Tuning a minibinder against a gammaproteobacterial ASCH domain-containing protein

The starting design is a 65-residue helical minibinder that lays its second and third helices against an ASCH domain-containing protein from Gammaproteobacteria.

Target: MRLASIEEDYWRLRNGEESHRNNPETFWIPTLDARKSLKIGDAAQIILEIEFEDENGDVYVESERGYVIVSELVSDKFIGILDFQPSCIDPDELGVYLGFGVEIPFSVEHIIDISRPPQSYIDWQLGQKPERRWSRN

Starting binder: VSAAPPEEARRVIERARELRAAGPGSASYRDYQDLWEVAASRERYGLSDEDYEEGWAFLRDFRRR

Modelled complex:
Amino acid sequence: MRLASIEEDYWRLRNGEESHRNNPETFWIPTLDARKSLKIGDAAQIILEIEFEDENGDVYVESERGYVIVSELVSDKFIGILDFQPSCIDPDELGVYLGFGVEIPFSVEHIIDISRPPQSYIDWQLGQKPERRWSRN
Amino acid sequence: VSAAPPEEARRVIERARELRAAGPGSASYRDYQDLWEVAASRERYGLSDEDYEEGWAFLRDFRRR
Repeated sequence: MRLASIEEDYWRLRNGEESHRNNPETFWIPTLDARKSLKIGDAAQIILEIEFEDENGDVYVESERGYVIVSELVSDKFIGILDFQPSCIDPDELGVYLGFGVEIPFSVEHIIDISRPPQSYIDWQLGQKPERRWSRN
Repeated sequence: VSAAPPEEARRVIERARELRAAGPGSASYRDYQDLWEVAASRERYGLSDEDYEEGWAFLRDFRRR
């Protein structure tokens, strides 16, 4: 299963391990053991980096931090259900992948926080059909 | 990730109570996101049972509209 890239998807996940290495006193992440032990129903915080092009053709990237709820374990990677709406993306815009309820592929290096919602919230969220599905090919 | 100050967490919970009282249609996506970060980090912010339950009730109500 591939991870998202700016070149193919116009978005990617920030490497939280790299961010922690660069700013160890101010950018905390869970231990590797905790991140590897992530299970279905756990919430993981990730940072989306989303590409935009302005009216002049200049390209920039906006960062947005939020949670996903783990729905599937795929080899050494995860699928999470996006549980926020990126502020820089119009929810009504056609052809845009990102939004509430879409599948997000991620790895241990992308996890910057771990939590577990109440079981009723997990059951409700994981009982929904994903708004968009990520290919496992 | 950096933790928000405890006073910020209290303001976020108080905001959630106000929005639930006013009706779920008054909350923005930003209100949802801010509360997710506080509710997800119960131990970090020292949330009482009451505040924790309020936070998750808000998130659930927002998603059901």

On binder helix 2, Y32 and W36 both hydrogen bond to target D83, and E37 forms a salt bridge with target R65. On helix 3, W56 covers target P117, P118 and Y121, while R63 pairs with D83. All structures and effects here are predictions from modelling, with no experiment behind them. Each round alters the parent sequence, meaning the best design so far.

Round 1. After Y29F+W36R+L59F, the binder is predicted to bind much more loosely. In the parent, W36 rests against target A43, Y67 and I69, Y29 against Q85 and F100, and L59 grazes Y121. The variant has no reliable pose. Putting a charge on the largely nonpolar patch under W36 is a plausible cost, but the three changes cannot be separated.

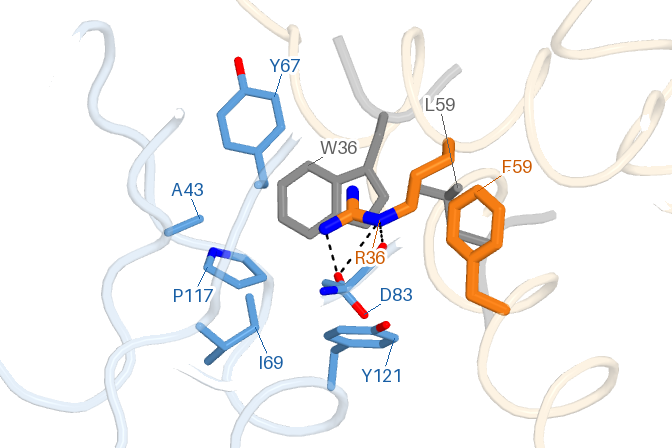
W36R and L59F near target Y67, D83 and Y121, with old side chains gray, new ones orange and target residues blue. Only one of the repeated predictions is pictured each time, with dashes for its possible hydrogen bonds; the text goes by what most predictions agree on, which may be fewer bonds.

Round 2. The Y32F+E37K+A40L variant is predicted to be a far weaker binder than the parent. Its placement is uncertain, but the chemistry suggests reasons. F32 lacks the hydroxyl that bonds to target D83 and Y121, K37 would bring a positive charge toward target R65, and L40 adds bulk where alanine sits against target Y67.

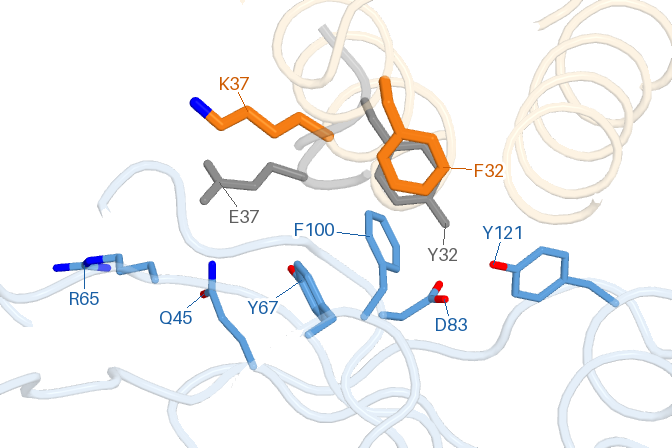
Y32F and E37K with target R65, D83 and Y121.

Round 3. Under W56L, the modelled interface becomes much weaker. No dependable pose remains, and this single change isolates the cause. The broad tryptophan ring spans target P117, P118 and Y121, and leucine probably cannot cover that surface. Prolines make good partners for aromatic faces.

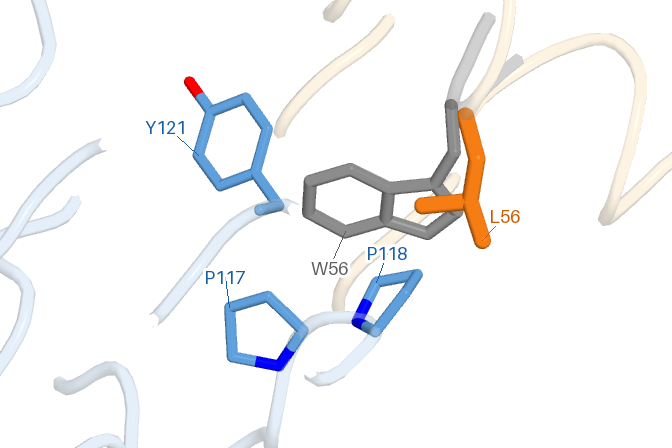
W56L, with the variant laid onto the earlier pose, beside target P117, P118 and Y121.

Round 4. For Y32D+E37Q+L59I, the prediction is that binding worsens. The model cannot place this variant with confidence. D32 would put an acid near target D83 in place of a hydrogen bond donor, and Q37 gives up the charge that pairs with target R65. L59 only skims target Y121, so its part is unclear.

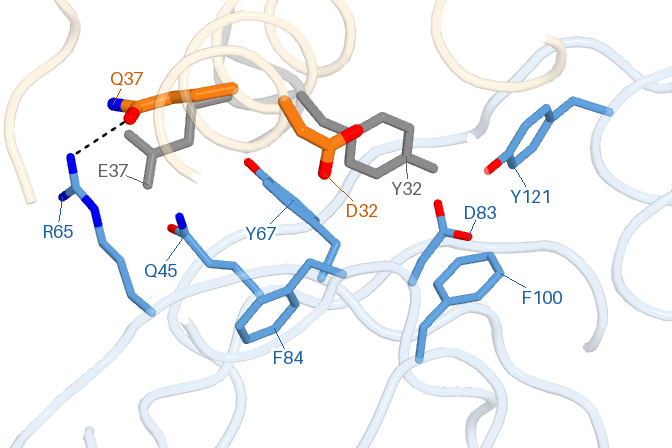
Y32D and E37Q with target R65, D83 and Y121.

Round 5. The A40G+Y52E variant shows poorer predicted binding. Again the pose is unresolved. Glycine removes the methyl group that meets target Y67 and tends to loosen helices, while glutamate replaces a ring at the edge of target R116 and P118. Either could contribute.

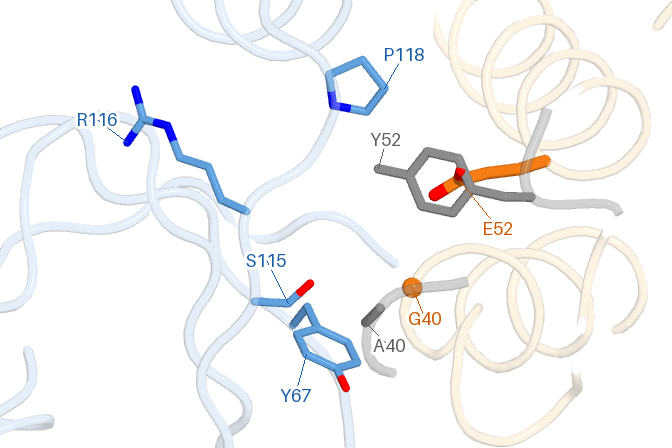
A40G and Y52E near target Y67, S115, R116 and P118.

Round 6. After S2N, the binder is expected to bind much more tightly. S2 only brushes target T26, and N2 has no lasting contact. Binder V1 lets go of target W28 and I112, while binder Y32 gains target F84 and binder E37 gains target Y67. Releasing the N-terminus may let helix 2 settle, though the contacts do not really explain so large a gain. S2N joins the parent sequence.

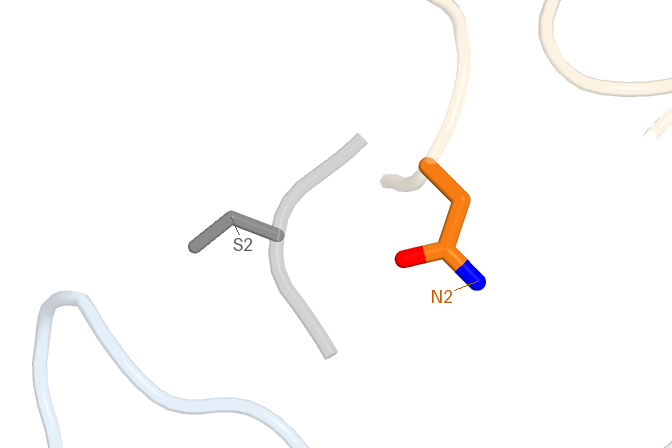
S2N, with the old binder laid onto the new pose and no target residue close enough to draw.

Round 7. The Q33S+W36F variant is a stronger binder than the parent in the model. S33 loses the hydrogen bond to the target's R65 backbone and now only grazes F84. F36 keeps target A43, Y67 and D83 and adds Y121, giving up I69, P117 and the hydrogen bond to D83. The smaller ring may fit better, though neither change is tested alone. Both carry forward.

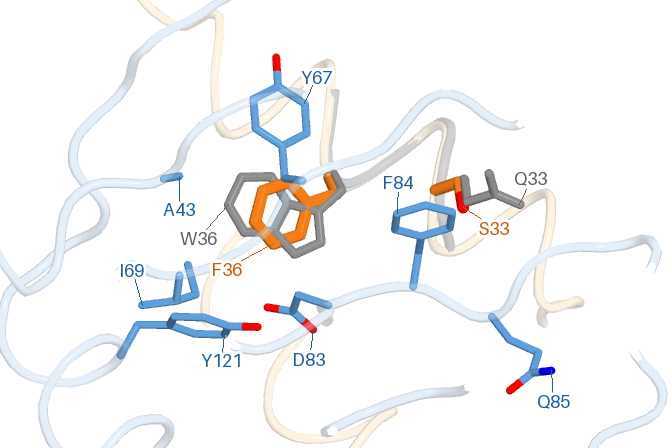
W36F and Q33S with target A43, Y67, D83, F84 and Y121.

Round 8. Under Y32I+W56Y, the interface is predicted to become far weaker. No trustworthy pose emerges. Isoleucine cannot make Y32's hydrogen bonds to target D83 and Y121, and tyrosine offers less ring surface than W56 to target P117 and P118. This pair cannot show whether tyrosine alone would do at 56.

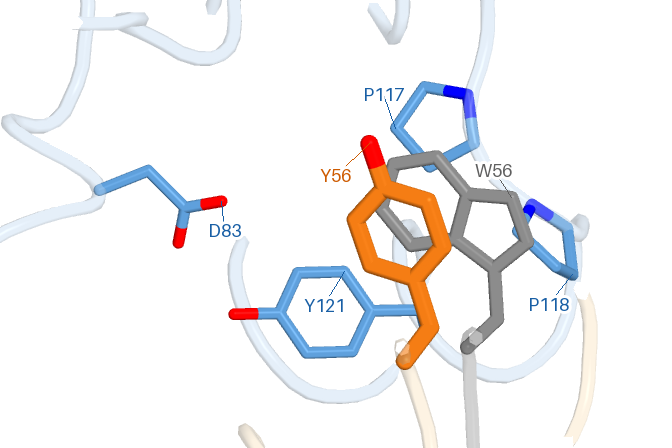
W56Y beside target D83, P117, P118 and Y121.

Round 9. With F36R+R60L+F62W, computed binding worsens. R36 forms a salt bridge with target D83 but loses A43 and Y121, and binder A40 loses its backbone hydrogen bond to target S115. L60 still lies on target Y121 and W124, and W62 on F100. The new salt bridge, along with new hydrogen bonds from binder R63 to target Y121 and Q125, apparently fails to cover the losses.

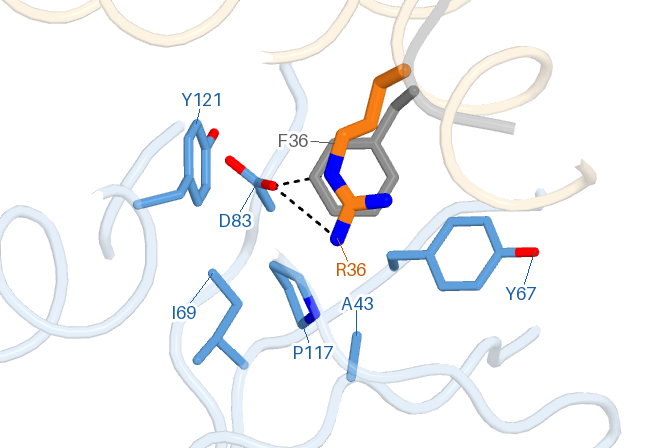
F36R among target A43, Y67, D83 and Y121.

Round 10. The V12A+R64K variant shows poorer binding in the prediction. Position 12, on helix 1, has no stable target contact either way, and K64 leans on target W124 as R64 does. Binder E37 loses its salt bridge to target R65, but the local contacts offer no clear explanation.

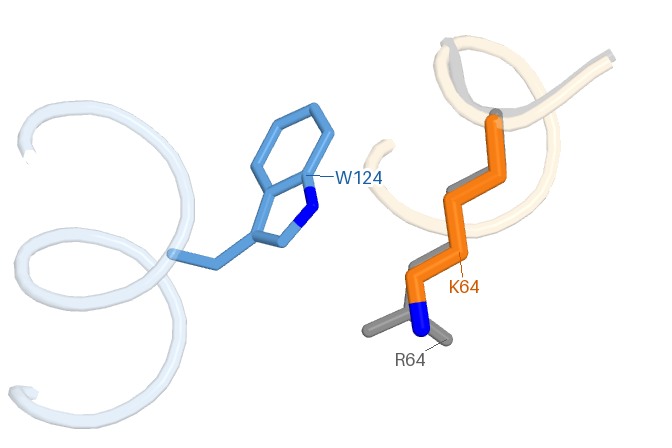
R64K beside target W124.

Round 11. After E53A+L59V, the binder is predicted to hold on much more loosely. A53 loses a faint contact with target P118, while V59 sits more firmly on target Y121 than leucine does. Nearby, binder Y52 leaves target P118 and binder R60 leaves W124. Valine is a poor helix former, so helix 3 may be seated less well.

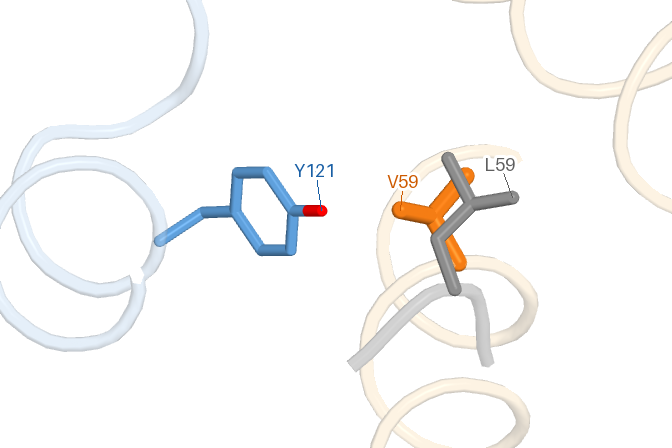
L59V beside target Y121.

Round 12. The E53L+R60N variant is modelled as a much weaker binder than the parent. Its pose is uncertain. R60 lays a long side chain across target Y121 and W124, which short, polar asparagine probably cannot match. E53 hardly reaches target P118, but its replacement may also matter.

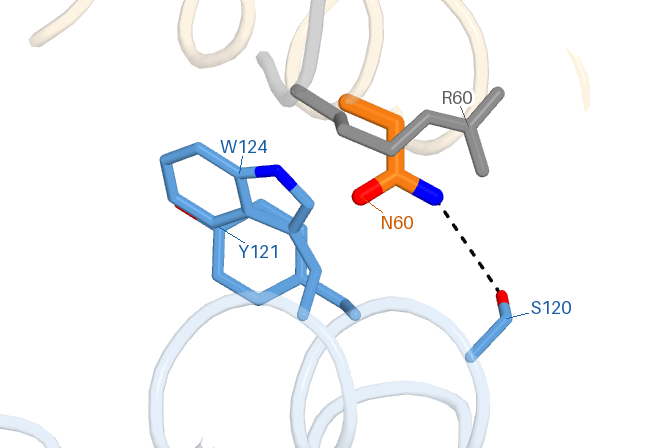
R60N near target S120, Y121 and W124.

Round 13. Under Y32M+R63M, the computed interface becomes much weaker. The binder shifts, with M32 touching only target Y121 and M63 moving from F100 and W124 to S120 and Y121. Both residues lose their polar links to target D83, which suggests that this acid helps fix the binder's position. The shift also brings binder R44 close to the like-charged target R65.

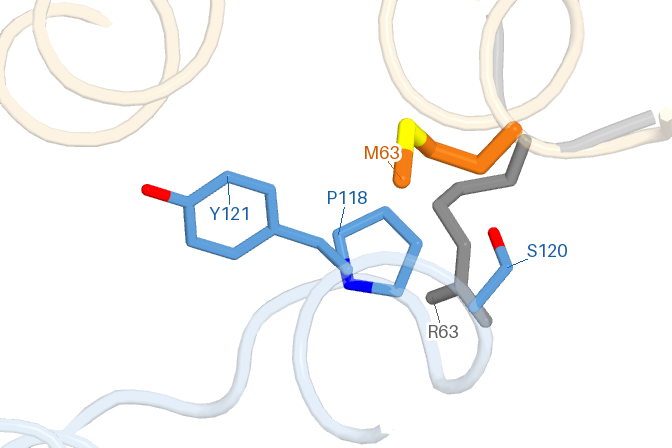
R63M, with the old binder laid onto the new pose, near target P118, S120 and Y121.

Round 14. With E37D, predicted binding holds about level. The shorter acid only skims target Q45, R65 and Y67, losing the salt bridge to R65 and the firm contact with Y67. That salt bridge therefore seems dispensable, at least with a negative charge still nearby. The parent keeps E37.

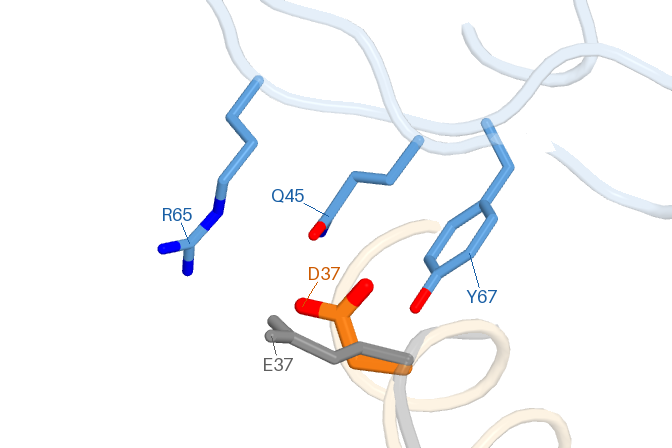
E37D near target Q45, R65 and Y67.

Round 15. The Y29M+E37M variant shows far poorer predicted binding. M29 keeps target Q85 and F100, and M37 keeps Y67 but cannot pair with R65. Elsewhere, binder Y32, F36 and F62 lose target F84, A43 and F100 respectively. Given round 14, the missing salt bridge alone is an unlikely explanation, though losing the charge altogether may matter.

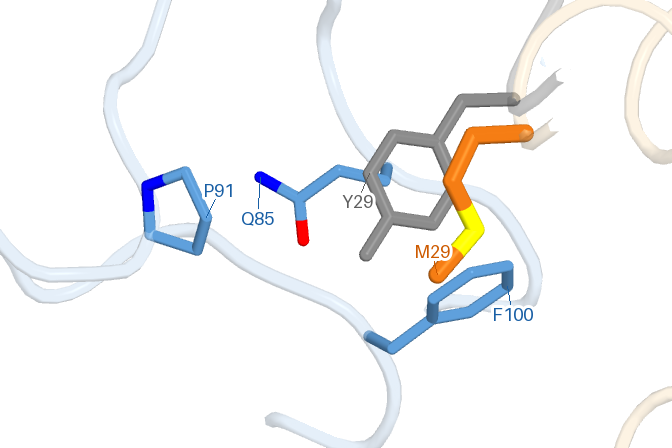
Y29M near target Q85, P91 and F100.

Round 16. After F36M+A40I+R60Y, the binder is expected to bind far more loosely. M36 makes only glancing contact with target Y67, D83 and Y121, and Y60 keeps W124 but loses Y121. I40 reaches further, adding target A43 and P117, and binder V1 returns to target W28. The larger residue at 40 may prop helix 2 away from the surface, so added contacts need not mean a better fit.

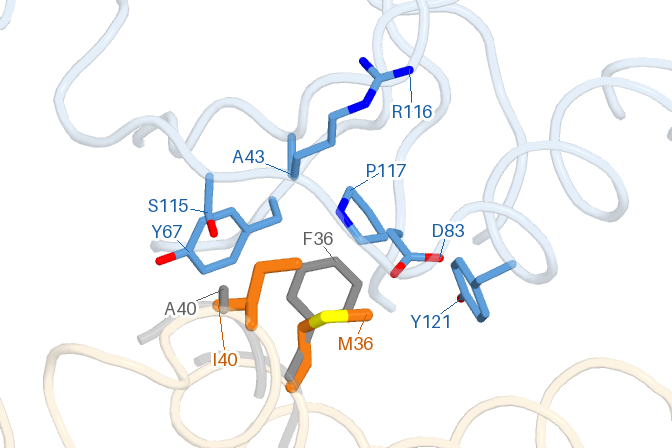
A40I and F36M among target A43, Y67, D83, S115, P117 and Y121.

Round 17. The Y32N+S41L+R64W variant is a much weaker predicted binder than the parent. It has no credible pose. Asparagine is probably too short to replace Y32 across target D83, F84, F100 and Y121. S41 just brushes target Y67 and R64 rests on W124, and the effect of enlarging them cannot be separated out.

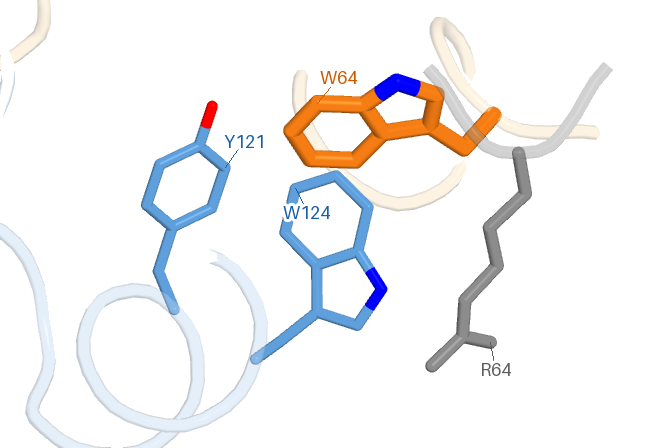
R64W, with the variant laid onto the earlier pose, beside target Y121 and W124.

Round 18. Under V12A+Y29P+R60L, the modelled interface becomes stronger. A12 stays clear of the target, P29 keeps target Q85 but drops F100, and L60 lies on target Y121 and W124 as arginine does. Leucine suits that aromatic surface, and proline may steady the start of helix 2, but no change is isolated. The gain comes even though binder E37 loses its salt bridge to target R65. V12A and R60L also appear in losing rounds, so the accompanying changes matter. All three are kept.

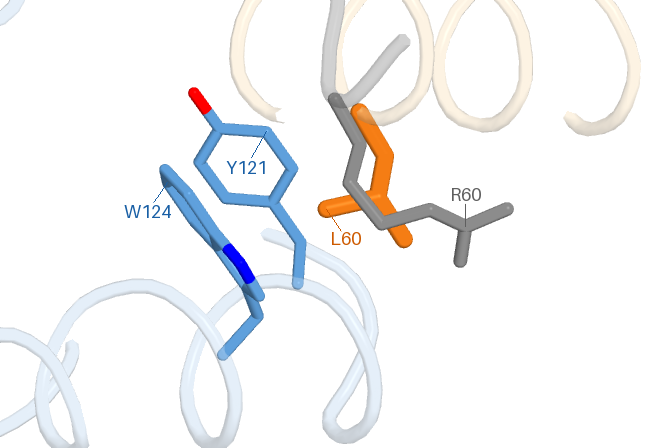
R60L beside target Y121 and W124.

The best design overall is S2N+V12A+Y29P+Q33S+W36F+R60L, which has a confidently modelled interface and is predicted to bind far better than the start.

Final binder: VNAAPPEEARRAIERARELRAAGPGSASPRDYSDLFEVAASRERYGLSDEDYEEGWAFLLDFRRR

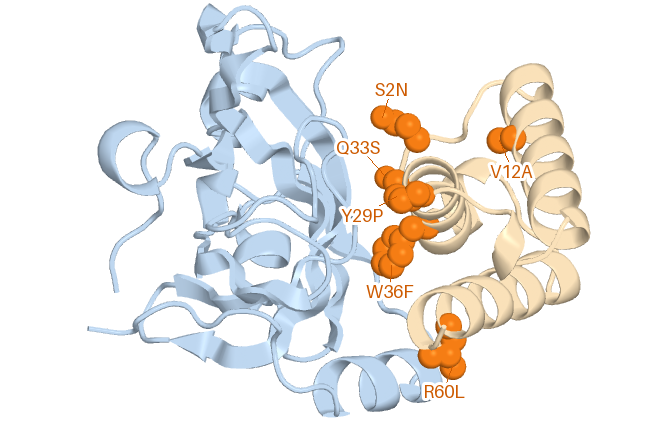
The final complex, with the target pale blue, the binder pale orange and side chains that differ from the start as orange spheres.

For this target, the predictions favor an aromatic core with polar anchors on target D83. The clearest case is tryptophan at binder 56, over target P117, P118 and Y121. Tyrosine at 32 and arginine at 63 hold D83, and every variant that replaces either fares worse, though always alongside other changes. Position 36 does best with phenylalanine against target A43 and Y67, next to a small alanine at 40. At 60, leucine or arginine covers target Y121 and W124, while F62 and R64 complete the contact with target F100 and W124.

At the edges, the predictions favor asparagine at binder 2 and accept proline at 29, serine at 33 and either acid at 37. They argue against shrinking W56 and, less firmly because the changes come in groups, against arginine or methionine at 36, glycine or bulk at 40, a non-acidic residue at 37, and a short polar one at 60.